Researcher: The binder covers a surface of short helices and loops on the mammalian protein thiosulfate sulfurtransferase like domain containing 1, where nonpolar side chains lie among charged ones, mostly acidic.

The target sequence: MAGGPFAPSSASTVSLPELRSLLTSGRARLFDVRSREEAAAGTIPGAVNIPVSELESALQMEPAAFQALYRAEKPKQEDENLVFFCQMGKRGFQATQLARRLGYTGARNYAGAYKEWFEKEG

The starting design, an 86-residue helical minibinder: PTAEERERRRQNASYLRFFKEKIDILFRALDAAGGDRKARRAYRRGIRLMLRRLRRLMAQVREEEGPAGVEQDRRDVREVLRRLAQ

Folding the sequences together gives this model.
């Protein structure tokens, strides 16, 4: 495929500098997969909260139902830079893998997670 | 019960309540959909999907806390099924 040097594993994660760039350019959709309580205490601006426990159902439901539940447009499977994060990284990785299994090949993990965001941006 | 068991029970109760809240939101969307048959079908499918997840969680909670721990949830599920049949 592409002639440039890149690997799927590097494309599947997002660093904080890259996340900043994607958010300022409007090229990312951000998903907070922590519990509702965690997200209510503070999240990354613009993130849609979908706890990891309900993510599979959320991505399998019809767009109208997704909109009703999450007050946001359901991502399309071809969308790039669908970025998942949690508090410390584990749930965000799980969410990314789940989304990719469901055909969302643009799913990526912000491994630094909310802990890093809060420490450096909060 | 231990502190860990109390926290797990609180988390389970929160998740059970959350799935029921999502189902309620979808019923309200269904009621508000009017004659939009495509949206109504999507909402009903969404309810069934959330109900499947709720029942799975109930089975887990029943194993952890016993049948009394999900008695009200079982009644709530029967009511959801009744409403879907209408």
């Amino acid at each position: 495929m592409a002639g440039g040097p890149f690997a799927p594993s590097s494309a599947s994660t997002v660093s904080l500098p890259e996340l900043r760039s994607l958010l300022t350019s409007g090229r990312a959709r951000l998903f907070d997969v922590r519990s509702r309580e965690e997200a209510a205490a503070g999240t990354i601006p613009g993130a849609v909260n979908i706890p990891v426990s309900e993510l599979e159902s959320a991505l399998q439901m019809e767009p109208a139902a997704f909109q009703a539940l999450y007050r946001a447009e359901k991502p399309k499977q071809e969308d790039e830079n669908l970025v998942f994060f949690c508090q410390m990284g584990k749930r965000g990785f799980q969410a990314t893998q789940l989304a990719r299994r469901l055909g969302y090949t643009g799913a990526r993990n912000y491994a630094g997670a909310y802990k890093e965001w809060f420490e450096k941006e909060g | 019960p231990t502190a860990e068991e109390r926290e797990r029970r609180r988390q389970n109760a929160s998740y059970l309540r959350f799935f029921k809240e999502k189902i309620d939101i979808l019923f309200r969307a269904l009621d508000a959909a009017g004659g939009d048959r495509k949206a109504r079908r999507a909402y009903r499918r969404g309810i069934r999907l959330m109900l499947r997840r709720l029942r799975r969680l109930m089975a887990q909670v029943r194993e952890e806390e016993g049948p009394a721990g999900v008695e009200q949830d079982r009644r709530d599920v029967r009511e959801v099924l009744r409403r879907l049949a209408q």

Modeller: All the structures and binding effects we discuss are computed predictions, not experimental findings.

Researcher: The first trial is L26->M, in the binder's first helix. How does it stack up against the start?

Modeller: Far behind it in predicted binding. Leucine rests against the target's A65 and L69, whereas the methionine variant cannot be placed reliably. This nonpolar patch may prefer a compact, branched side chain to a flexible one. L26 stays.

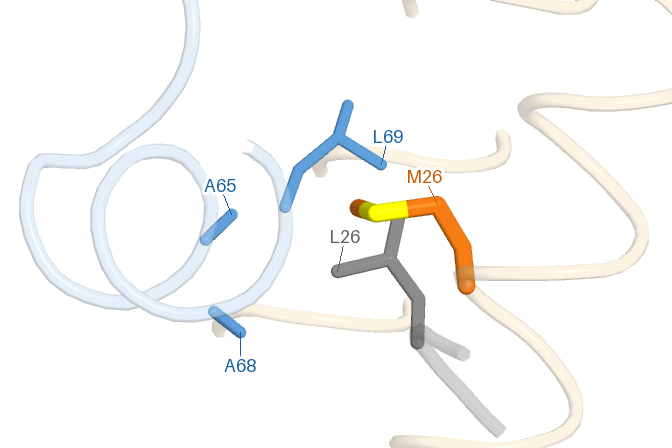
L26->M near target A65, A68 and L69, with the old side chain gray, the new one orange and target residues blue. In every panel, a dashed line is a polar contact in that particular model; the text goes by what most predictions agree on, which may be fewer bonds.

Researcher: Is F19->M, also in the first helix, a gain, a loss or neutral?

Modeller: A predicted gain, making it the running best. Neither side chain touches the target steadily. Elsewhere, binder K22 gains packing on target E54 and Y70, while binder F18 leaves target E54, and binder L49 and R53 lose contact with target S57. Removing the ring may let the binder settle differently.

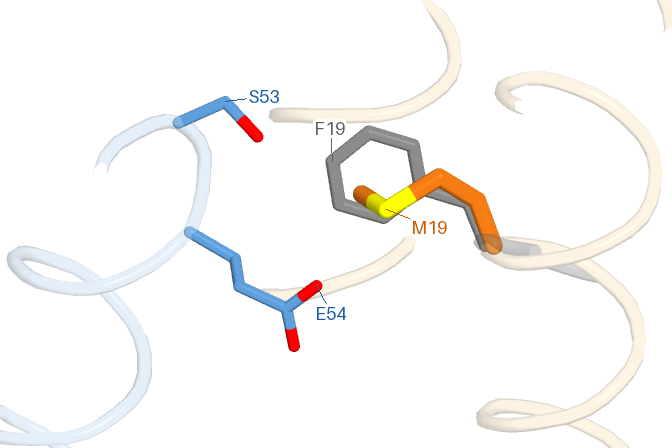
F19->M beside target S53 and E54.

Researcher: Which way does K22->I shift affinity?

Modeller: Sharply downward in the prediction, so K22 stays. This first-helix lysine lies against target E54, L69 and Y70 and forms a salt bridge with E54. Isoleucine yields no dependable pose, plausibly because it lacks both the reach and the charge.

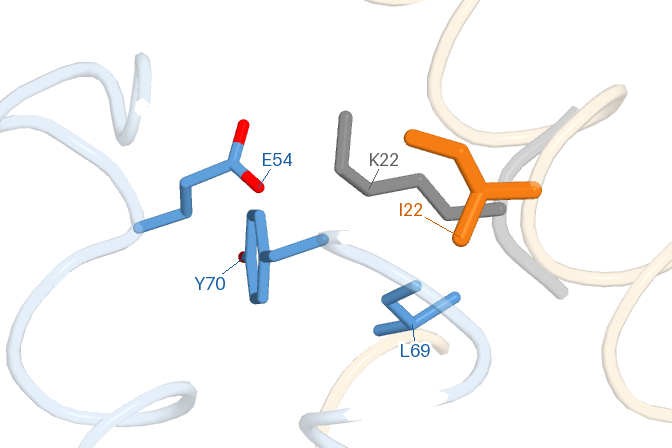
K22->I laid onto the earlier pose, with target E54, L69 and Y70.

Researcher: Does the binder do better with L49->K + V80->L, in the second and third helices?

Modeller: No, modelled binding is far worse, and both are dropped. Binder L49 packs against target Q60 and M61, while V80 has no steady contact. The variant's placement is uncertain. Burying a charge at position 49 is a plausible cause, but the mutations are not separated.

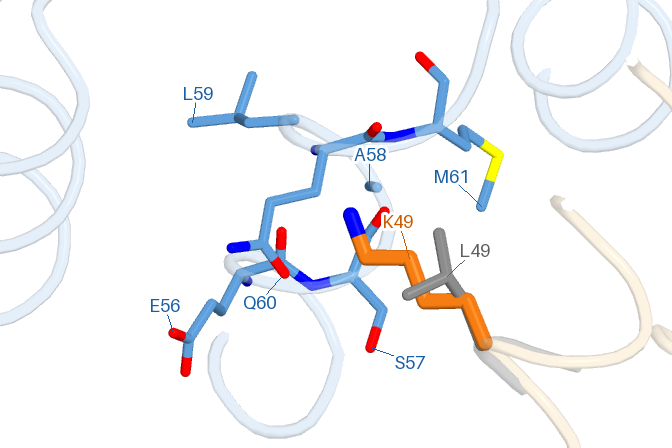
L49->K overlaid on the earlier pose, near target S57, Q60 and M61.

Researcher: How does F18->Y + R53->S compare with the running best?

Modeller: Far ahead in predicted binding, and both carry forward. Binder Y18 keeps phenylalanine's contact with target R36 and adds packing and a hydrogen bond to E37, as its hydroxyl allows. On the second helix, position 53 trades a hydrogen bond to the backbone of target S53 for one to target S57.

Binder M19 also meets target S53 and E54, and the backbone of binder L49 bonds to target S57. The small serine may allow a closer approach, though neither mutation can take sole credit.

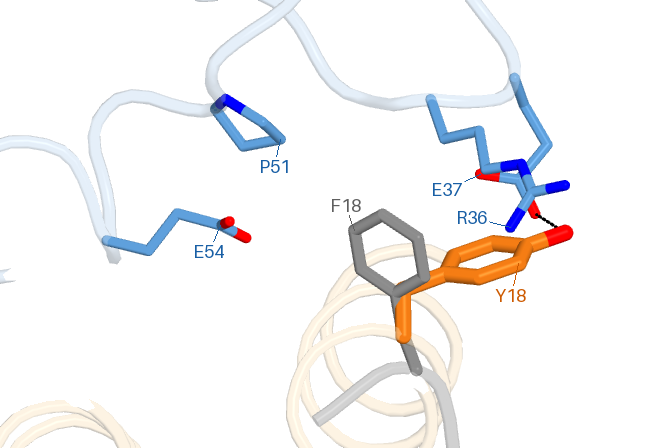
F18->Y among target R36, E37, P51 and E54.

Researcher: Gain, loss or neutral for A42->Q + L49->M, both on the second helix?

Modeller: A large predicted loss, so neither is kept. Glutamine retains the contact with target E62 and adds packing and a backbone hydrogen bond at A64. Methionine still touches target S57, Q60 and M61, but the backbone bond to S57 disappears. Binder Y18 also loses target E37, and binder Y15 loses target S35. The new contacts may come at the expense of the wider fit.

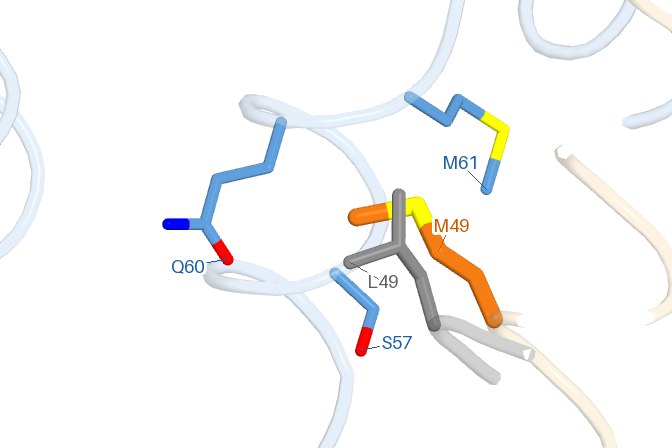
L49->M with target S57, Q60 and M61.

Researcher: Where does affinity go with L26->I + Y43->V?

Modeller: Steeply downward, by prediction, and the running best stands. Binder L26 covers target A65 and L69, and Y43, on the second helix, covers target A64 and A65. No convincing complex emerges for the variant. Both replacements branch near the backbone, which may suit these helices and this patch poorly, but either could be responsible.

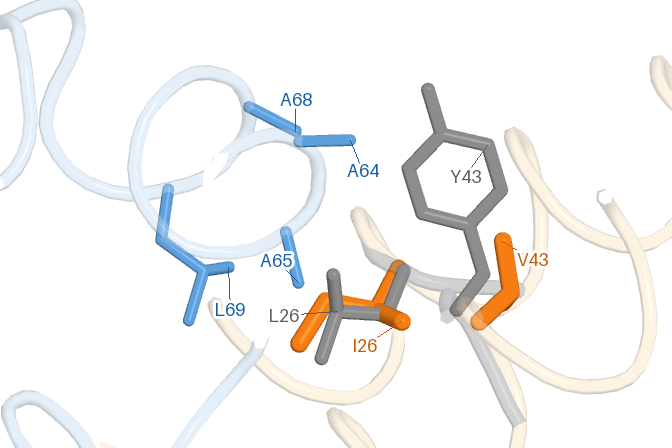
L26->I + Y43->V superimposed on the earlier pose, with target A64, A65, A68 and L69.

Researcher: Does Y18->D make it bind better?

Modeller: Yes, it is predicted to, and it becomes the running best. Aspartate gives up tyrosine's contacts with target E37 but stays against R36 and forms a salt bridge with it. Binder Y15 gains target P51 and S53. These gains apparently outweigh some lost packing at binder M19 and M50, and the closeness of binder D18 and E7 to the target's acidic E54 and E38, respectively.

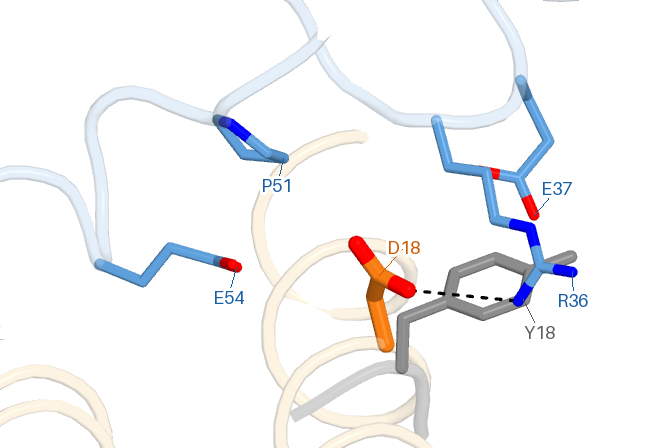
Y18->D among target R36, E37, P51 and E54.

Researcher: Where does M19->R + S53->M stand against the running best?

Modeller: Behind it in computed binding, so both are discarded. Binder M19 packs against target E54, while arginine only grazes target S53 and E54. At binder position 53, the hydrogen bond to target S57 becomes simple packing. Binder R45 gains a salt bridge to target E62, but binder Y15 loses target S35 and P51. Either mutation could be loosening the fit.

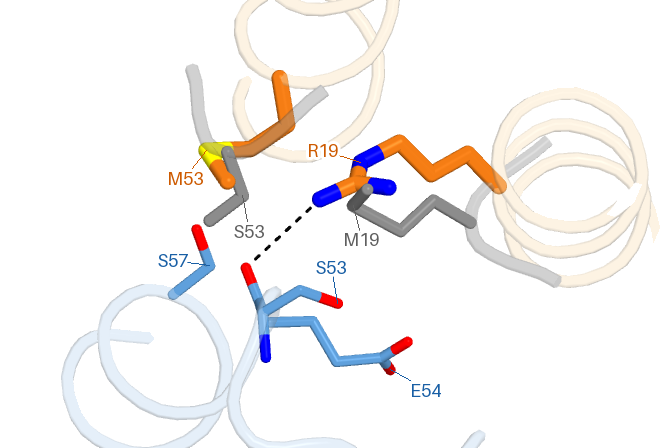
M19->R + S53->M near target S53, E54 and S57.

Researcher: How would you label S14->E, in the first helix?

Modeller: Neutral for predicted binding, and S14 stays. Serine's hydrogen bond to target E37 gives way to packing between like charges. Binder R10 gains a salt bridge to that same glutamate, which may compensate.

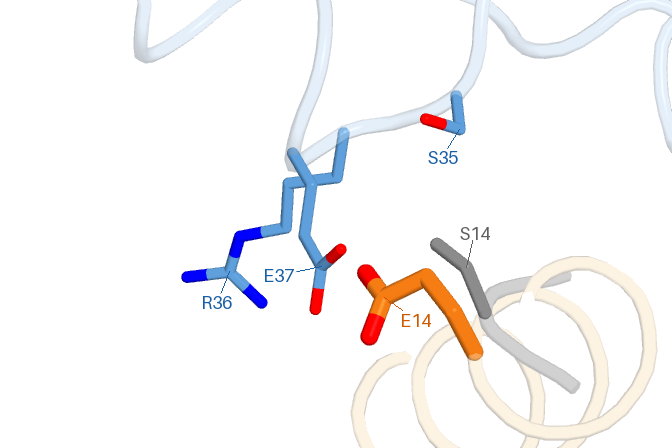
S14->E beside target S35, R36 and E37.

Researcher: Which way does M50->L, in the second helix, move affinity?

Modeller: Neither way; computed affinity is about unchanged, and M50 remains. Methionine touches target E54, while leucine touches target M61, so one packing contact seems to substitute for another.

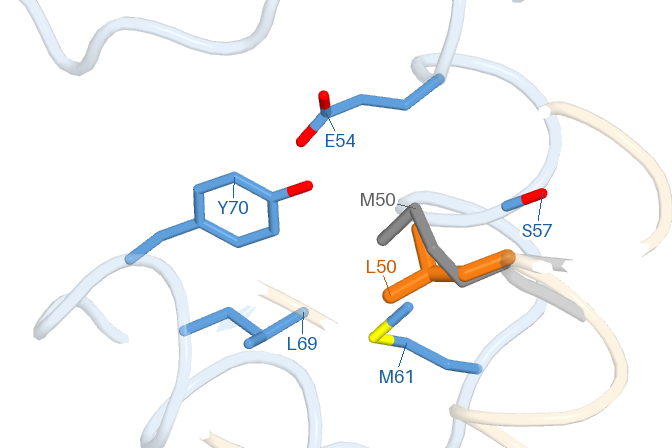
M50->L with target E54, S57, M61, L69 and Y70.

Researcher: Is binding better with R56->N, further along that helix?

Modeller: No, it is predicted to be about the same, and R56 is retained. The shorter, neutral asparagine loses the salt bridge to target E56 and makes no lasting contact, suggesting that this bridge contributes little.

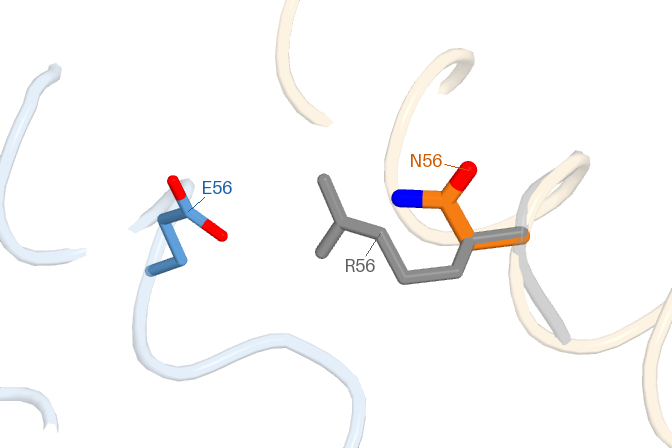
R56->N opposite target E56.

Researcher: How does A42->S stack up?

Modeller: Roughly level in modelled binding, so alanine stays. Serine keeps the packing against target E62 and adds a hydrogen bond to it, which may merely replace bonds to water.

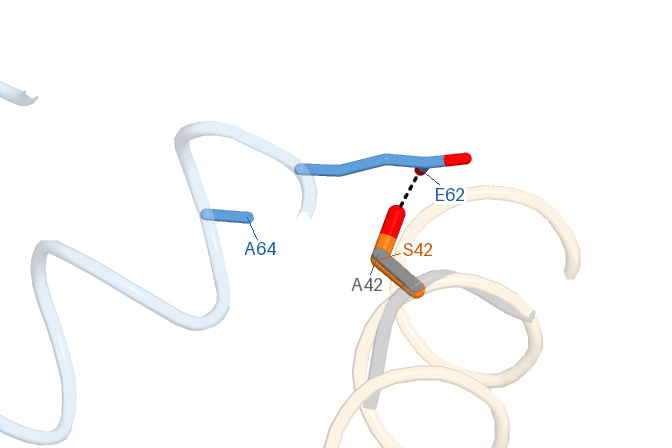
A42->S near target E62 and A64.

Researcher: Is D18->N a gain, a loss or neutral?

Modeller: Neutral in the prediction, and D18 remains. Asparagine still lies against target R36, but loses both that salt bridge and the repulsion from target E54. These effects may cancel, so aspartate's earlier advantage over tyrosine could owe something to size.

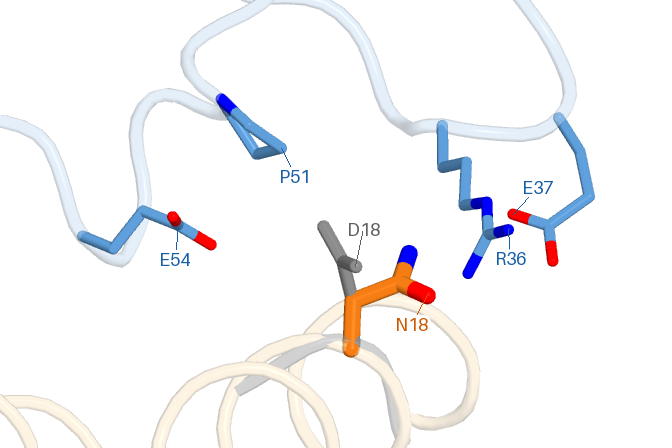
D18->N among target R36, E37, P51 and E54.

Researcher: In which direction does E21->R, on the first helix, push affinity?

Modeller: Neither; expected affinity hardly moves, and E21 stays. A salt bridge to target R36 becomes packing between like charges, and binder K22 loses target Y70. The contacts do not explain why this is tolerated.

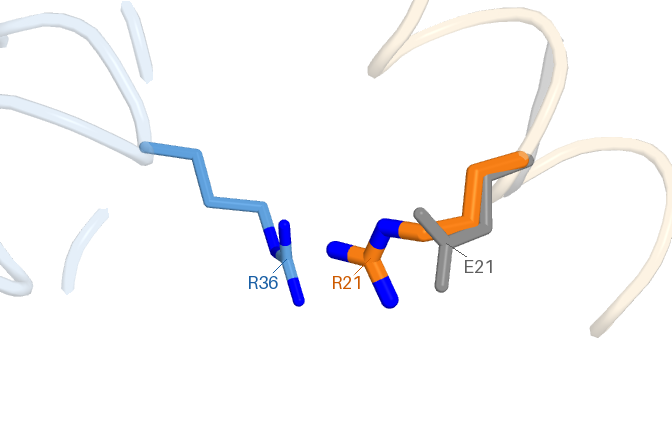
E21->R beside target R36.

Researcher: Does A42->I improve binding?

Modeller: No, the prediction is about the same, and it is not adopted. Isoleucine meets target E62 as alanine does, while binder Y43 loses target A64. There seems to be room for extra bulk here, but no reward.

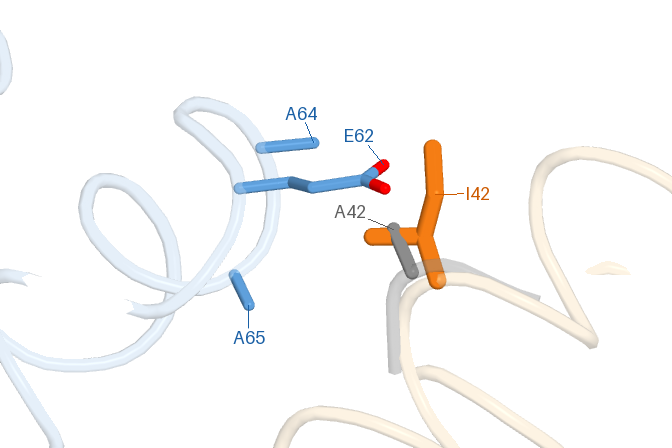
A42->I with target E62, A64 and A65.

Researcher: How does L26->K fare against the running best?

Modeller: Far behind in predicted binding, so leucine stays. Its contact with target A65 and L69 gives way to a complex with no reliable arrangement. A charged tip is probably costly on this nonpolar patch.

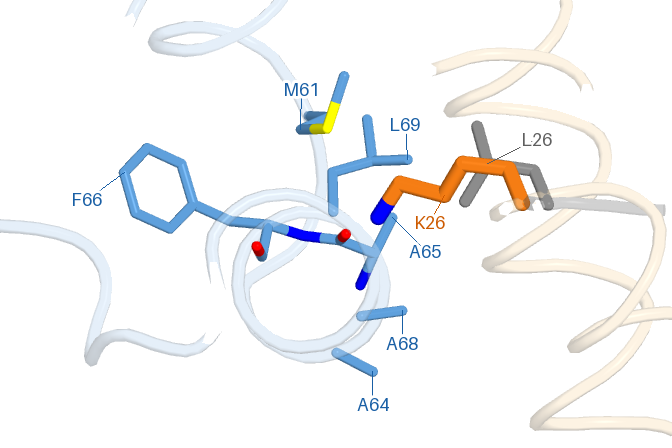
L26->K laid over the earlier pose, near target M61, A65, F66 and L69.

Researcher: And the label for neighbouring I25->S?

Modeller: Neutral, as modelled, and I25 is kept. Isoleucine rests on target L69, while the small, polar serine only brushes it, so this contact appears dispensable.

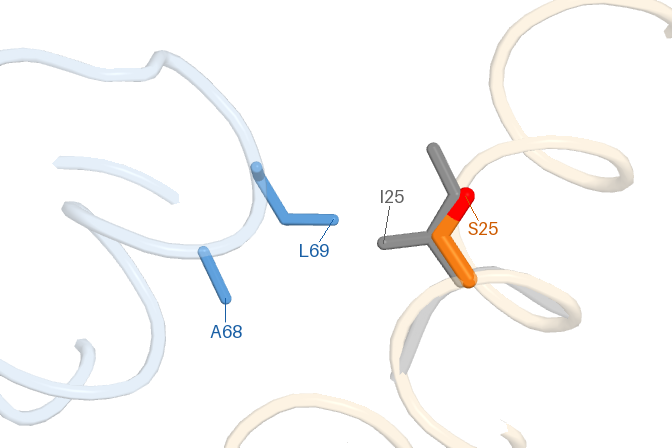
I25->S beside target A68 and L69.

Researcher: Which design is best overall?

Modeller: The one carrying F18->D + F19->M + R53->S relative to the start. Its predicted binding is far better, and its interface is modelled with confidence.

Its sequence: PTAEERERRRQNASYLRDMKEKIDILFRALDAAGGDRKARRAYRRGIRLMLRSLRRLMAQVREEEGPAGVEQDRRDVREVLRRLAQ

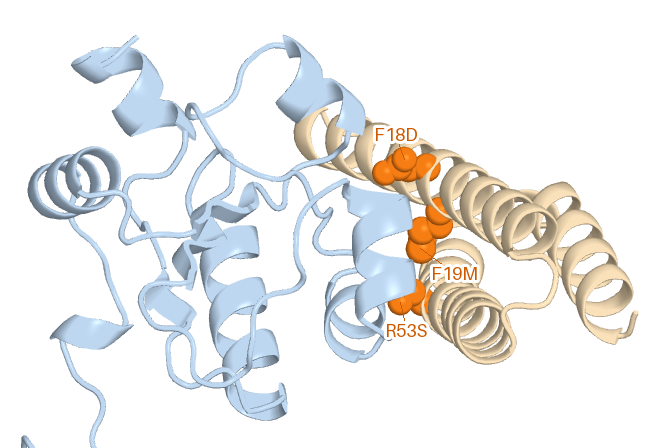
The whole final complex, with the target pale blue, the binder pale orange and side chains that differ from the start as orange spheres.

Researcher: What does this target want from a binder?

Modeller: The predictions favor leucine at binder position 26 against target A65 and L69, and lysine at 22, whose long chain packs by target L69 and Y70 while its charge pairs with E54. They favor a small polar residue, aspartate or asparagine, at 18 beside target R36, and methionine over phenylalanine at 19. With less certainty, because the evidence comes from paired mutations, they favor tyrosine at 43 over target A64 and A65, leucine at 49 against target Q60 and M61, and serine at 53 bonding to target S57.

Binder positions 14, 21, 25, 42, 50 and 56 tolerate the single mutations tried, and an added hydrogen bond or salt bridge does not guarantee a gain. The predictions argue against charge or even methionine at 26, against isoleucine at 22, and, more tentatively, against replacing L49.